Client: What kind of surface does this binder cover?

Consultant: A largely helical face of a CBS domain-containing protein from Nitrospinaceae, with hydrophobic side chains bordered by charged residues and loops. The binder is a 70-residue minibinder.

Client: These are the sequences.

Target: MSLIGQIASPTPTLDSATLIFDAIEYLISNDCDHAFVQHEGETAGIVSAGQLLENYSSKDLSNTSIREYMEPLLTIKQDEPQARAAKIMSEHEVGCIAVTNQNGALVGVACLKKLNGSLSEY

Starting binder: MLARFLREIRRRRLERRFAKEFVRVGREKGDPEDLEEIARLYRKFVHNNPEGSVDKTEKELDKLIREIDQ

This is the structural model for those sequences.
């Protein structure tokens, strides 16, 4: 049985006040797909460069923070089956899920696209 | 299976390229209309075909970037 922790990617954290443009630049510079979003000392959400790019418009992007666009943080423990993570992501209509260790600490992000394309599923 | 893996790699590279061009254009010129065109092409790529036509979109992005950099 394949566990979700096996496909979790290490994921940095950005403060919720980070502006969208700066967040995209950070993710590119660090070769990361996602960042957790910390608000007032708590991890409150998750963002991706793609999601932030999708939300760009001719409106004043320079004044909009990632707090406005972060997605809710759904979590699963790293020792849960990949199939269970896929079911949860499908039920909540999200493409990625945050992965925790047994103490609840965040260890990374696992995405449905990686799950469907992973050679480890065999 | 190998073909699916290679397509996913190429798709990720193209998505990363969109973000890199977006940041570069914003830092060099900051033209909101150019940035919106990049974002619009990205939205077309991710929403019209989930598996996406990477080759077609890459050619469209090449053309757009050439026009921006003139």
């Amino acid at each position: 049985m394949s566990l979700i922790g096996q496909i979790a990617s290490p994921t940095p954290t950005l403060d919720s006040a980070t502006l969208i443009f700066d967040a995209i630049e950070y993710l590119i510079s660090n070769d990361c797909d996602h960042a957790f979003v910390q608000h007032e000392g708590e991890t409150a959400g998750i963002v991706s460069a793609g999601q932030l790019l999708e939300n760009y418009s001719s409106k004043d992007l320079s004044n909009t923070s990632i707090r406005e666009y972060m997605e809710p943080l759904l979590t699963i423990k790293q020792d849960e089956p990949q199939a269970r993570a896929a079911k949860i992501m499908s039920e909540h209509e999200v493409g990625c899920i945050a992965v925790t260790n047994q103490n609840g600490a965040l260890v990374g992000v696992a995405c449905l696209k990686k799950l469907n394309g992973s050679l480890s599923e065999y | 299976m190998l073909a699916r893996f290679l397509r996913e790699i190429r798709r990720r590279r193209l998505e990363r390229r969109f973000a890199k061009e977006f940041v570069r254009v914003g830092r060099e010129k900051g033209d909101p209309e150019d940035l919106e065109e990049i974002a619009r092409l990205y939205r077309k790529f991710v929403h019209n075909n989930p598996e996406g036509s990477v080759d077609k979109t890459e050619k469209e992005l090449d053309k757009l970037i050439r026009e921006i950099d003139q």

How do we know what a mutation does?

Consultant: All structures and outcomes here come from a model's predictions, not from measurements. Each variant is built on the best design so far and compared with it.

Client: What does Y42F do to the binder?

Consultant: Predicted binding is essentially unchanged, so the starting design stays. On the binder's second helix, either ring lies against the target's Gly50, Leu53 and Glu54, which suggests the hydroxyl adds little.

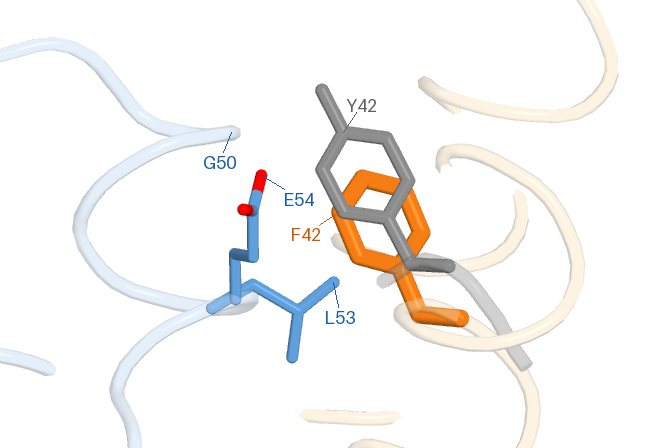
Y42F beside target Gly50, Leu53 and Glu54, with the old side chain gray, the new one orange and target residues blue. Here and below, any dashes link polar atoms that lie close in one sampled model; the text counts only contacts that most of the models share.

Client: What about F18L, F22L and E36A?

Consultant: That variant is far less likely to bind, by the model, and is dropped. In the binder's first helix, Phe22 nestles among target Phe21, Ile24, Leu53 and Tyr56, while Phe18 grazes Leu53. Binder Glu36, in the second helix, hydrogen-bonds to target Ser58. Smaller side chains may give up both packing and that bond, but no reliable pose emerges to show it.

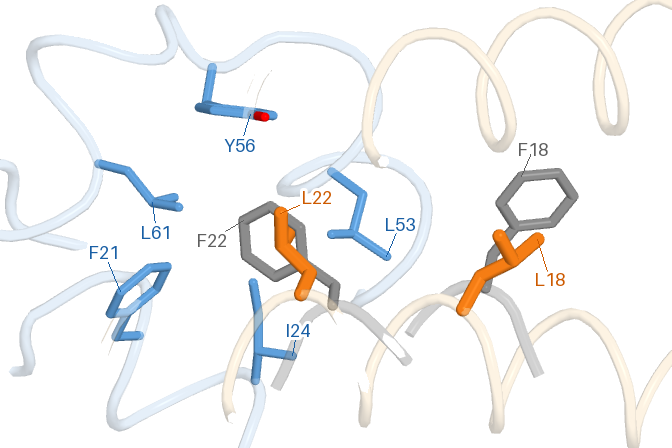
F22L and F18L near target Phe21, Ile24, Leu53 and Tyr56.

Client: And E36D with Y42F and K59A?

Consultant: This is predicted to bind more tightly and becomes the best design so far. Binder Asp36 keeps the hydrogen bond to target Ser58, adds bonding to its backbone and packs against it. The shorter acid may fit that loop better. Binder Phe42 keeps the tyrosine's contacts, and position 59, in the third helix, has no stable contact either way. That points toward Asp36, though no variant isolates it.

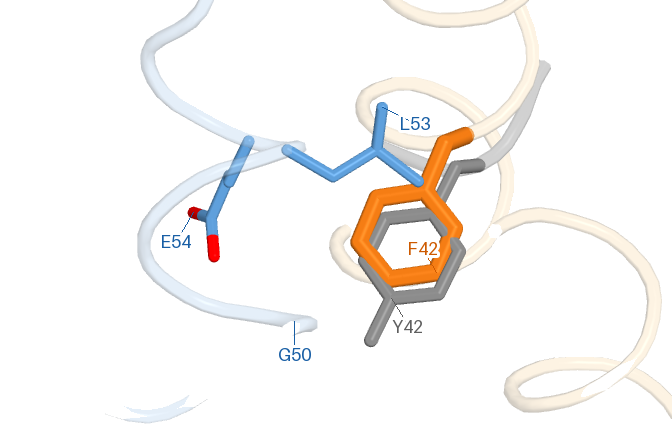
Y42F against target Gly50, Leu53 and Glu54.

Client: How does A19L fare?

Consultant: By the model it is more likely to bind, so it is carried forward too. On the binder's first helix, Ala19 reaches only target Ile28, whereas leucine also reaches Ala49 and Leu53. Binder Lys20 loses its packing on Ile28, but filling more of this hydrophobic patch apparently outweighs that.

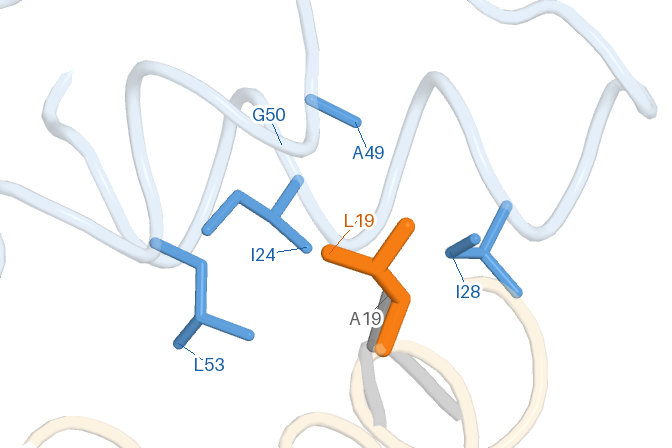
A19L among target Ile24, Ile28, Ala49 and Leu53.

Client: Suppose we make L2K, L19E and A39T.

Consultant: Predicted binding is much weaker, and the variant is discarded. Binder Glu19 loses target Leu53 and puts a charge beside Ile28 and Ala49, where it is probably costly to bury. On the second helix, Thr39 adds target Leu53 to alanine's contact with Tyr56, but brings a polar group too. Binder position 2 makes no lasting contact. The blame could be shared.

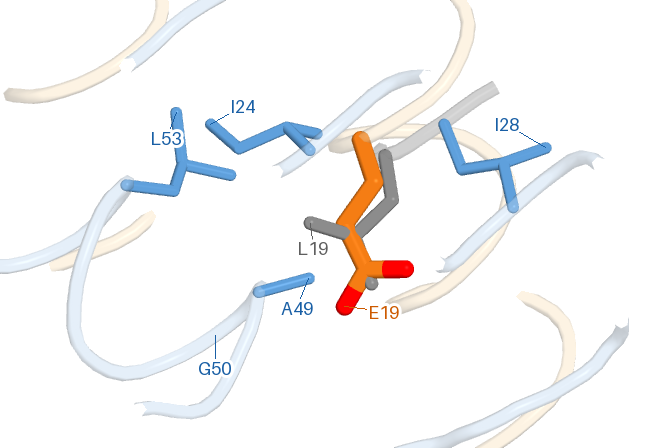
L19E near target Ile28, Ala49 and Leu53.

Client: What happens with L35F, F42S and H47Y?

Consultant: The model makes this far less likely to bind, so none is kept. All lie on the binder's second helix. Ser42 retains target Leu53 but loses Gly50 and Glu54, and Tyr47 gives up histidine's hydrogen bond to Glu54. Phe35 rests on target Tyr56 as leucine does. Thinner contact around Glu54 is a plausible cause.

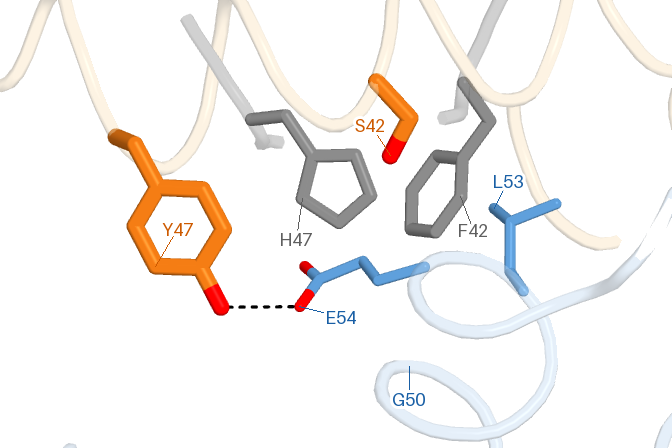
F42S and H47Y beside target Gly50, Leu53 and Glu54.

Client: And E8R, V46I and S53A?

Consultant: The variant is about as likely to bind, by the model, and isn't adopted. Binder Arg8 trades glutamate's salt bridge with target Lys113 for a glancing touch on Gly117. Binder Ile46 only brushes target Glu54, where valine packs against it, and binder position 53 has no regular partner. These lost contacts seem to be minor ones.

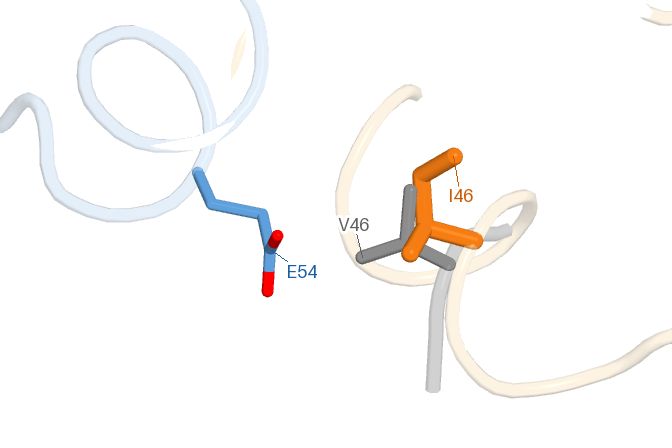
V46I next to target Glu54.

Client: What of R4L, E8R and R40E?

Consultant: Again predicted binding hardly moves, and nothing carries over. Binder Arg8 loses the bridge to target Lys113 and just grazes Asn116. Binder positions 4 and 40 have no consistent target contact before or after, which may be why their charges can change.

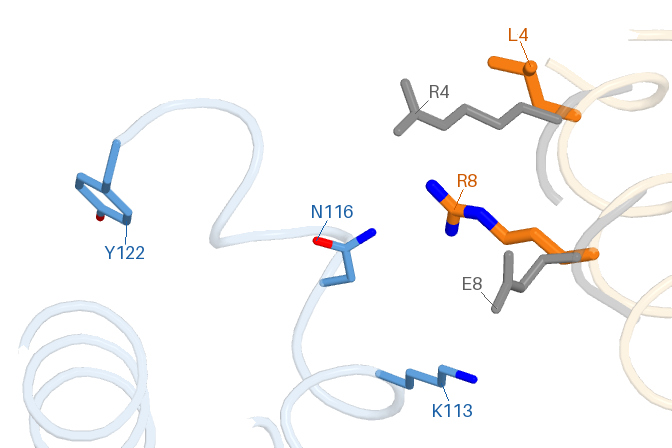
E8R and R4L near target Lys113, Asn116 and Tyr122.

Client: Does K44R make a difference?

Consultant: Not an appreciable one to predicted binding, so lysine stays. The swap preserves a positive charge on the binder's second helix, and neither side chain settles against the target.

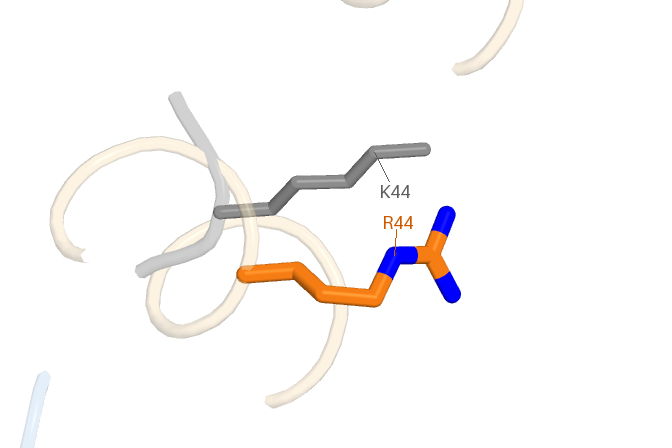
K44R, with no target residue close enough to draw.

Client: How about G26W, D36L and F42L?

Consultant: Together they are predicted to bind much more weakly and are set aside. The model cannot place this variant with confidence, so I can only reason from the old contacts. Binder Gly26 just touches target Phe21, where tryptophan may not fit. Leucine's side chain cannot make binder Asp36's hydrogen bonds to target Ser58, and Leu42 offers target Gly50, Leu53 and Glu54 less surface than a ring.

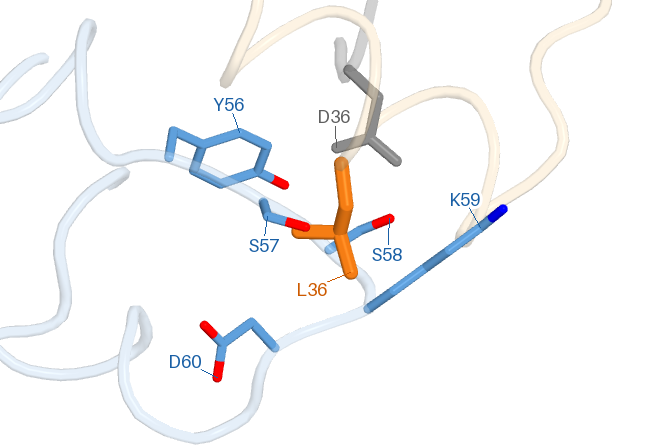
D36L, overlaid on the earlier design's pose, near target Tyr56, Ser57 and Ser58.

Client: And R16W, D36M and R43L?

Consultant: This one is much less likely to bind, by the model, and goes no further. Binder Trp16 packs on target Ile28 but forfeits arginine's salt bridges to Asp31 and Asp33. Binder Met36 and Leu43 still touch target Ser58 and Glu54, respectively, but lose their hydrogen bonds. Packing apparently cannot replace this set of polar contacts.

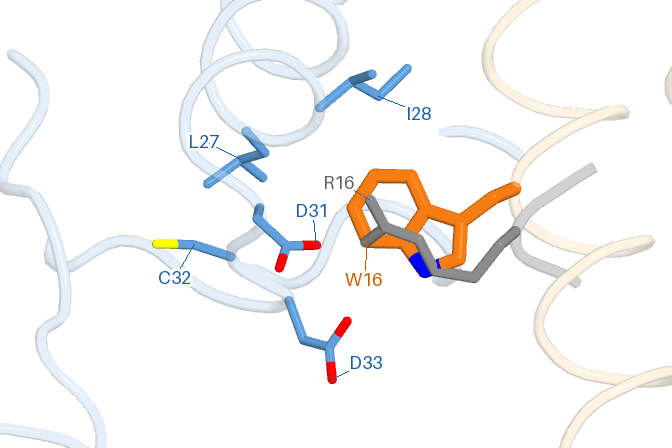
R16W near target Ile28, Asp31 and Asp33.

Client: What follows from R16Y, F22S and V23M?

Consultant: Far weaker predicted binding, with no dependable pose, so the best design so far stands. Binder Tyr16 lacks the charge to pair with target Asp31 and Asp33, and Ser22 is presumably too small for the hydrophobic site Phe22 fills. Binder Val23 sits against target Ile24, Glu25 and Ile28, but what methionine does there is unknown.

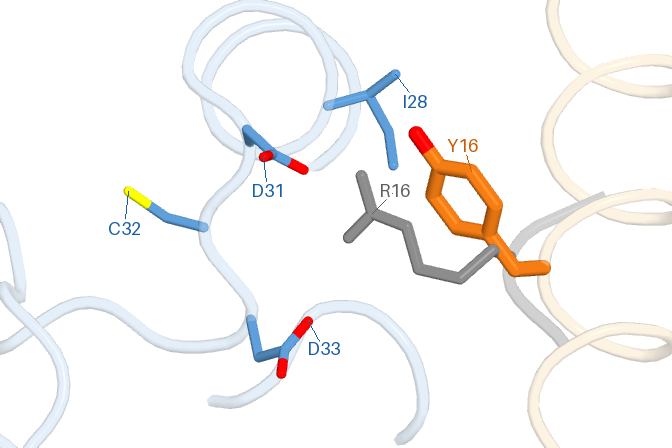
R16Y, overlaid on the earlier design's pose, beside target Asp31 and Asp33.

Client: Take R4S, F22Y and V23I.

Consultant: The variant is predicted to bind far more weakly and is not retained. Binder Tyr22 has the same neighbors as phenylalanine, Ile23 exchanges target Ile28 for Phe21, and position 4 stays out of steady contact. Those shifts don't readily explain so large a drop. A buried hydroxyl or crowding by isoleucine is possible.

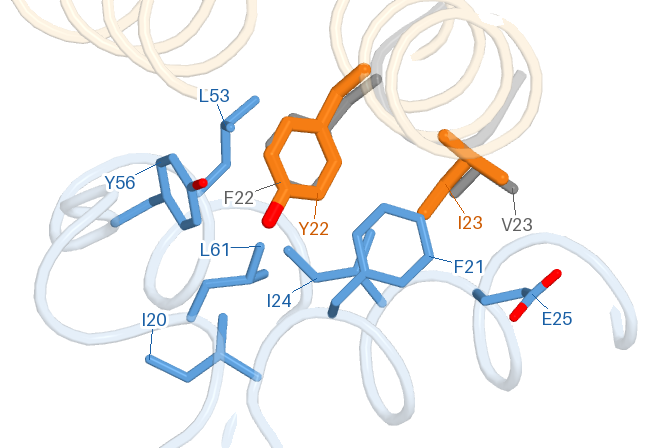
F22Y and V23I among target Phe21, Ile24, Glu25, Leu53 and Tyr56.

Client: What about L19F, L35I and A39F?

Consultant: By the model, binding is much less likely, and these are dropped. Binder Leu19 already meets target Ile28, Ala49 and Leu53, while Leu35 and Ala39 both lie against target Tyr56. The added rings might overfill those spaces, though there is no trustworthy pose to check.

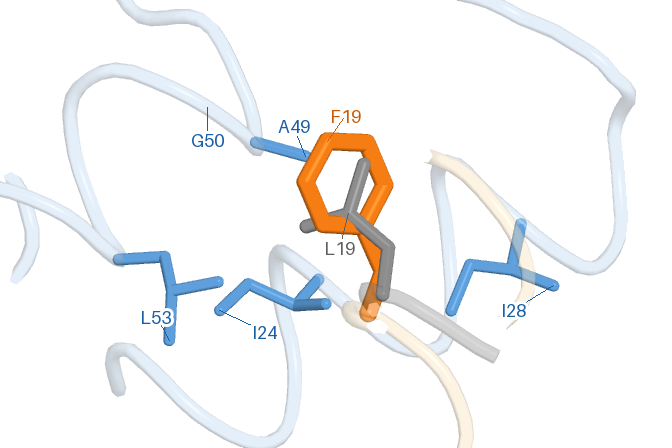
L19F near target Ile28, Ala49 and Leu53.

Client: And L2K, K20F and F22W?

Consultant: Predicted binding is about level, so there is no replacement. Binder Trp22 keeps phenylalanine's contacts with target Phe21, Ile24, Leu53 and Tyr56, suggesting room for a larger ring. Binder Phe20 loses lysine's faint touch on target Ile28, and position 2 still has no firm contact.

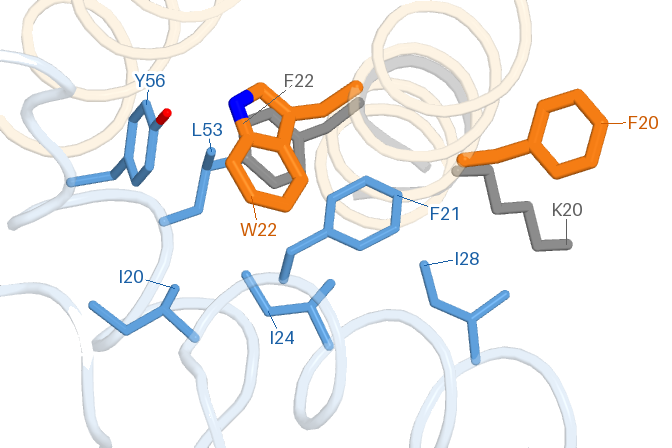
F22W and K20F near target Phe21, Ile24, Ile28, Leu53 and Tyr56.

Client: What does E8R do alone?

Consultant: It leaves the binder about as likely to bind, by the model, and glutamate stays. The salt bridge to target Lys113 gives way to a slight touch on Asn116, so that bridge from the first helix seems dispensable.

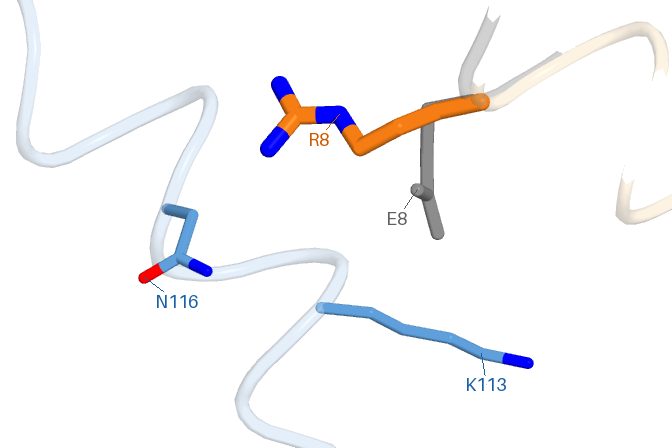
E8R beside target Lys113 and Asn116.

Client: And R7Y?

Consultant: The predicted binding is much the same, and it isn't taken up. Neither arginine nor tyrosine at this spot on the binder's first helix holds a target contact.

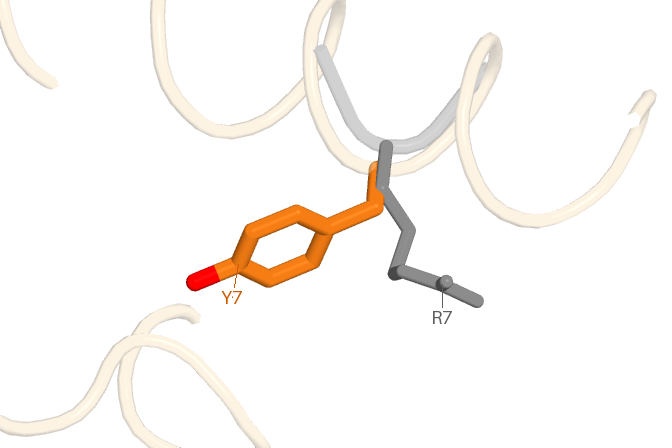
R7Y, with no target residue near enough to show.

Client: Which design is best overall?

Consultant: The one carrying A19L, E36D, Y42F and K59A. It is predicted to bind much more tightly than the start, and the model is confident of its interface.

Final binder: MLARFLREIRRRRLERRFLKEFVRVGREKGDPEDLDEIARLFRKFVHNNPEGSVDKTEAELDKLIREIDQ

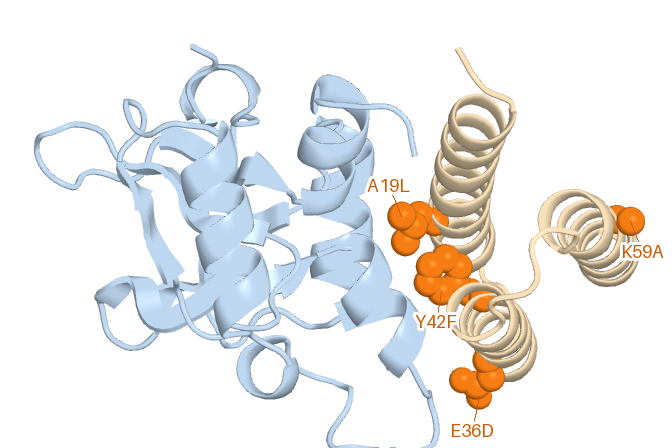
The final complex, with the target pale blue, the binder pale orange and side chains that differ from the start as orange spheres.

Client: So what does this target want from a binder?

Consultant: The predictions favor a well-fitted hydrophobic center. Binder Leu19, the only gain traced to a single mutation, spans target Ile28, Ala49 and Leu53. Binder position 22 suits phenylalanine, or apparently tryptophan, against target Phe21, Ile24, Leu53 and Tyr56, with Val23 alongside. Binder Leu35 and a small Ala39 cover target Tyr56, and position 42 takes phenylalanine or tyrosine over target Gly50, Leu53 and Glu54.

Around that center they favor polar partners: binder Arg16 for target Asp31 and Asp33, binder Asp36 for target Ser58, and binder Arg43 and His47 for target Glu54. Changes near the binder's N-terminus seem to matter little. The predictions argue against burying charge in the center, shrinking its rings, crowding its small residues or making the polar partners hydrophobic, though each of those warnings rests on several mutations made together.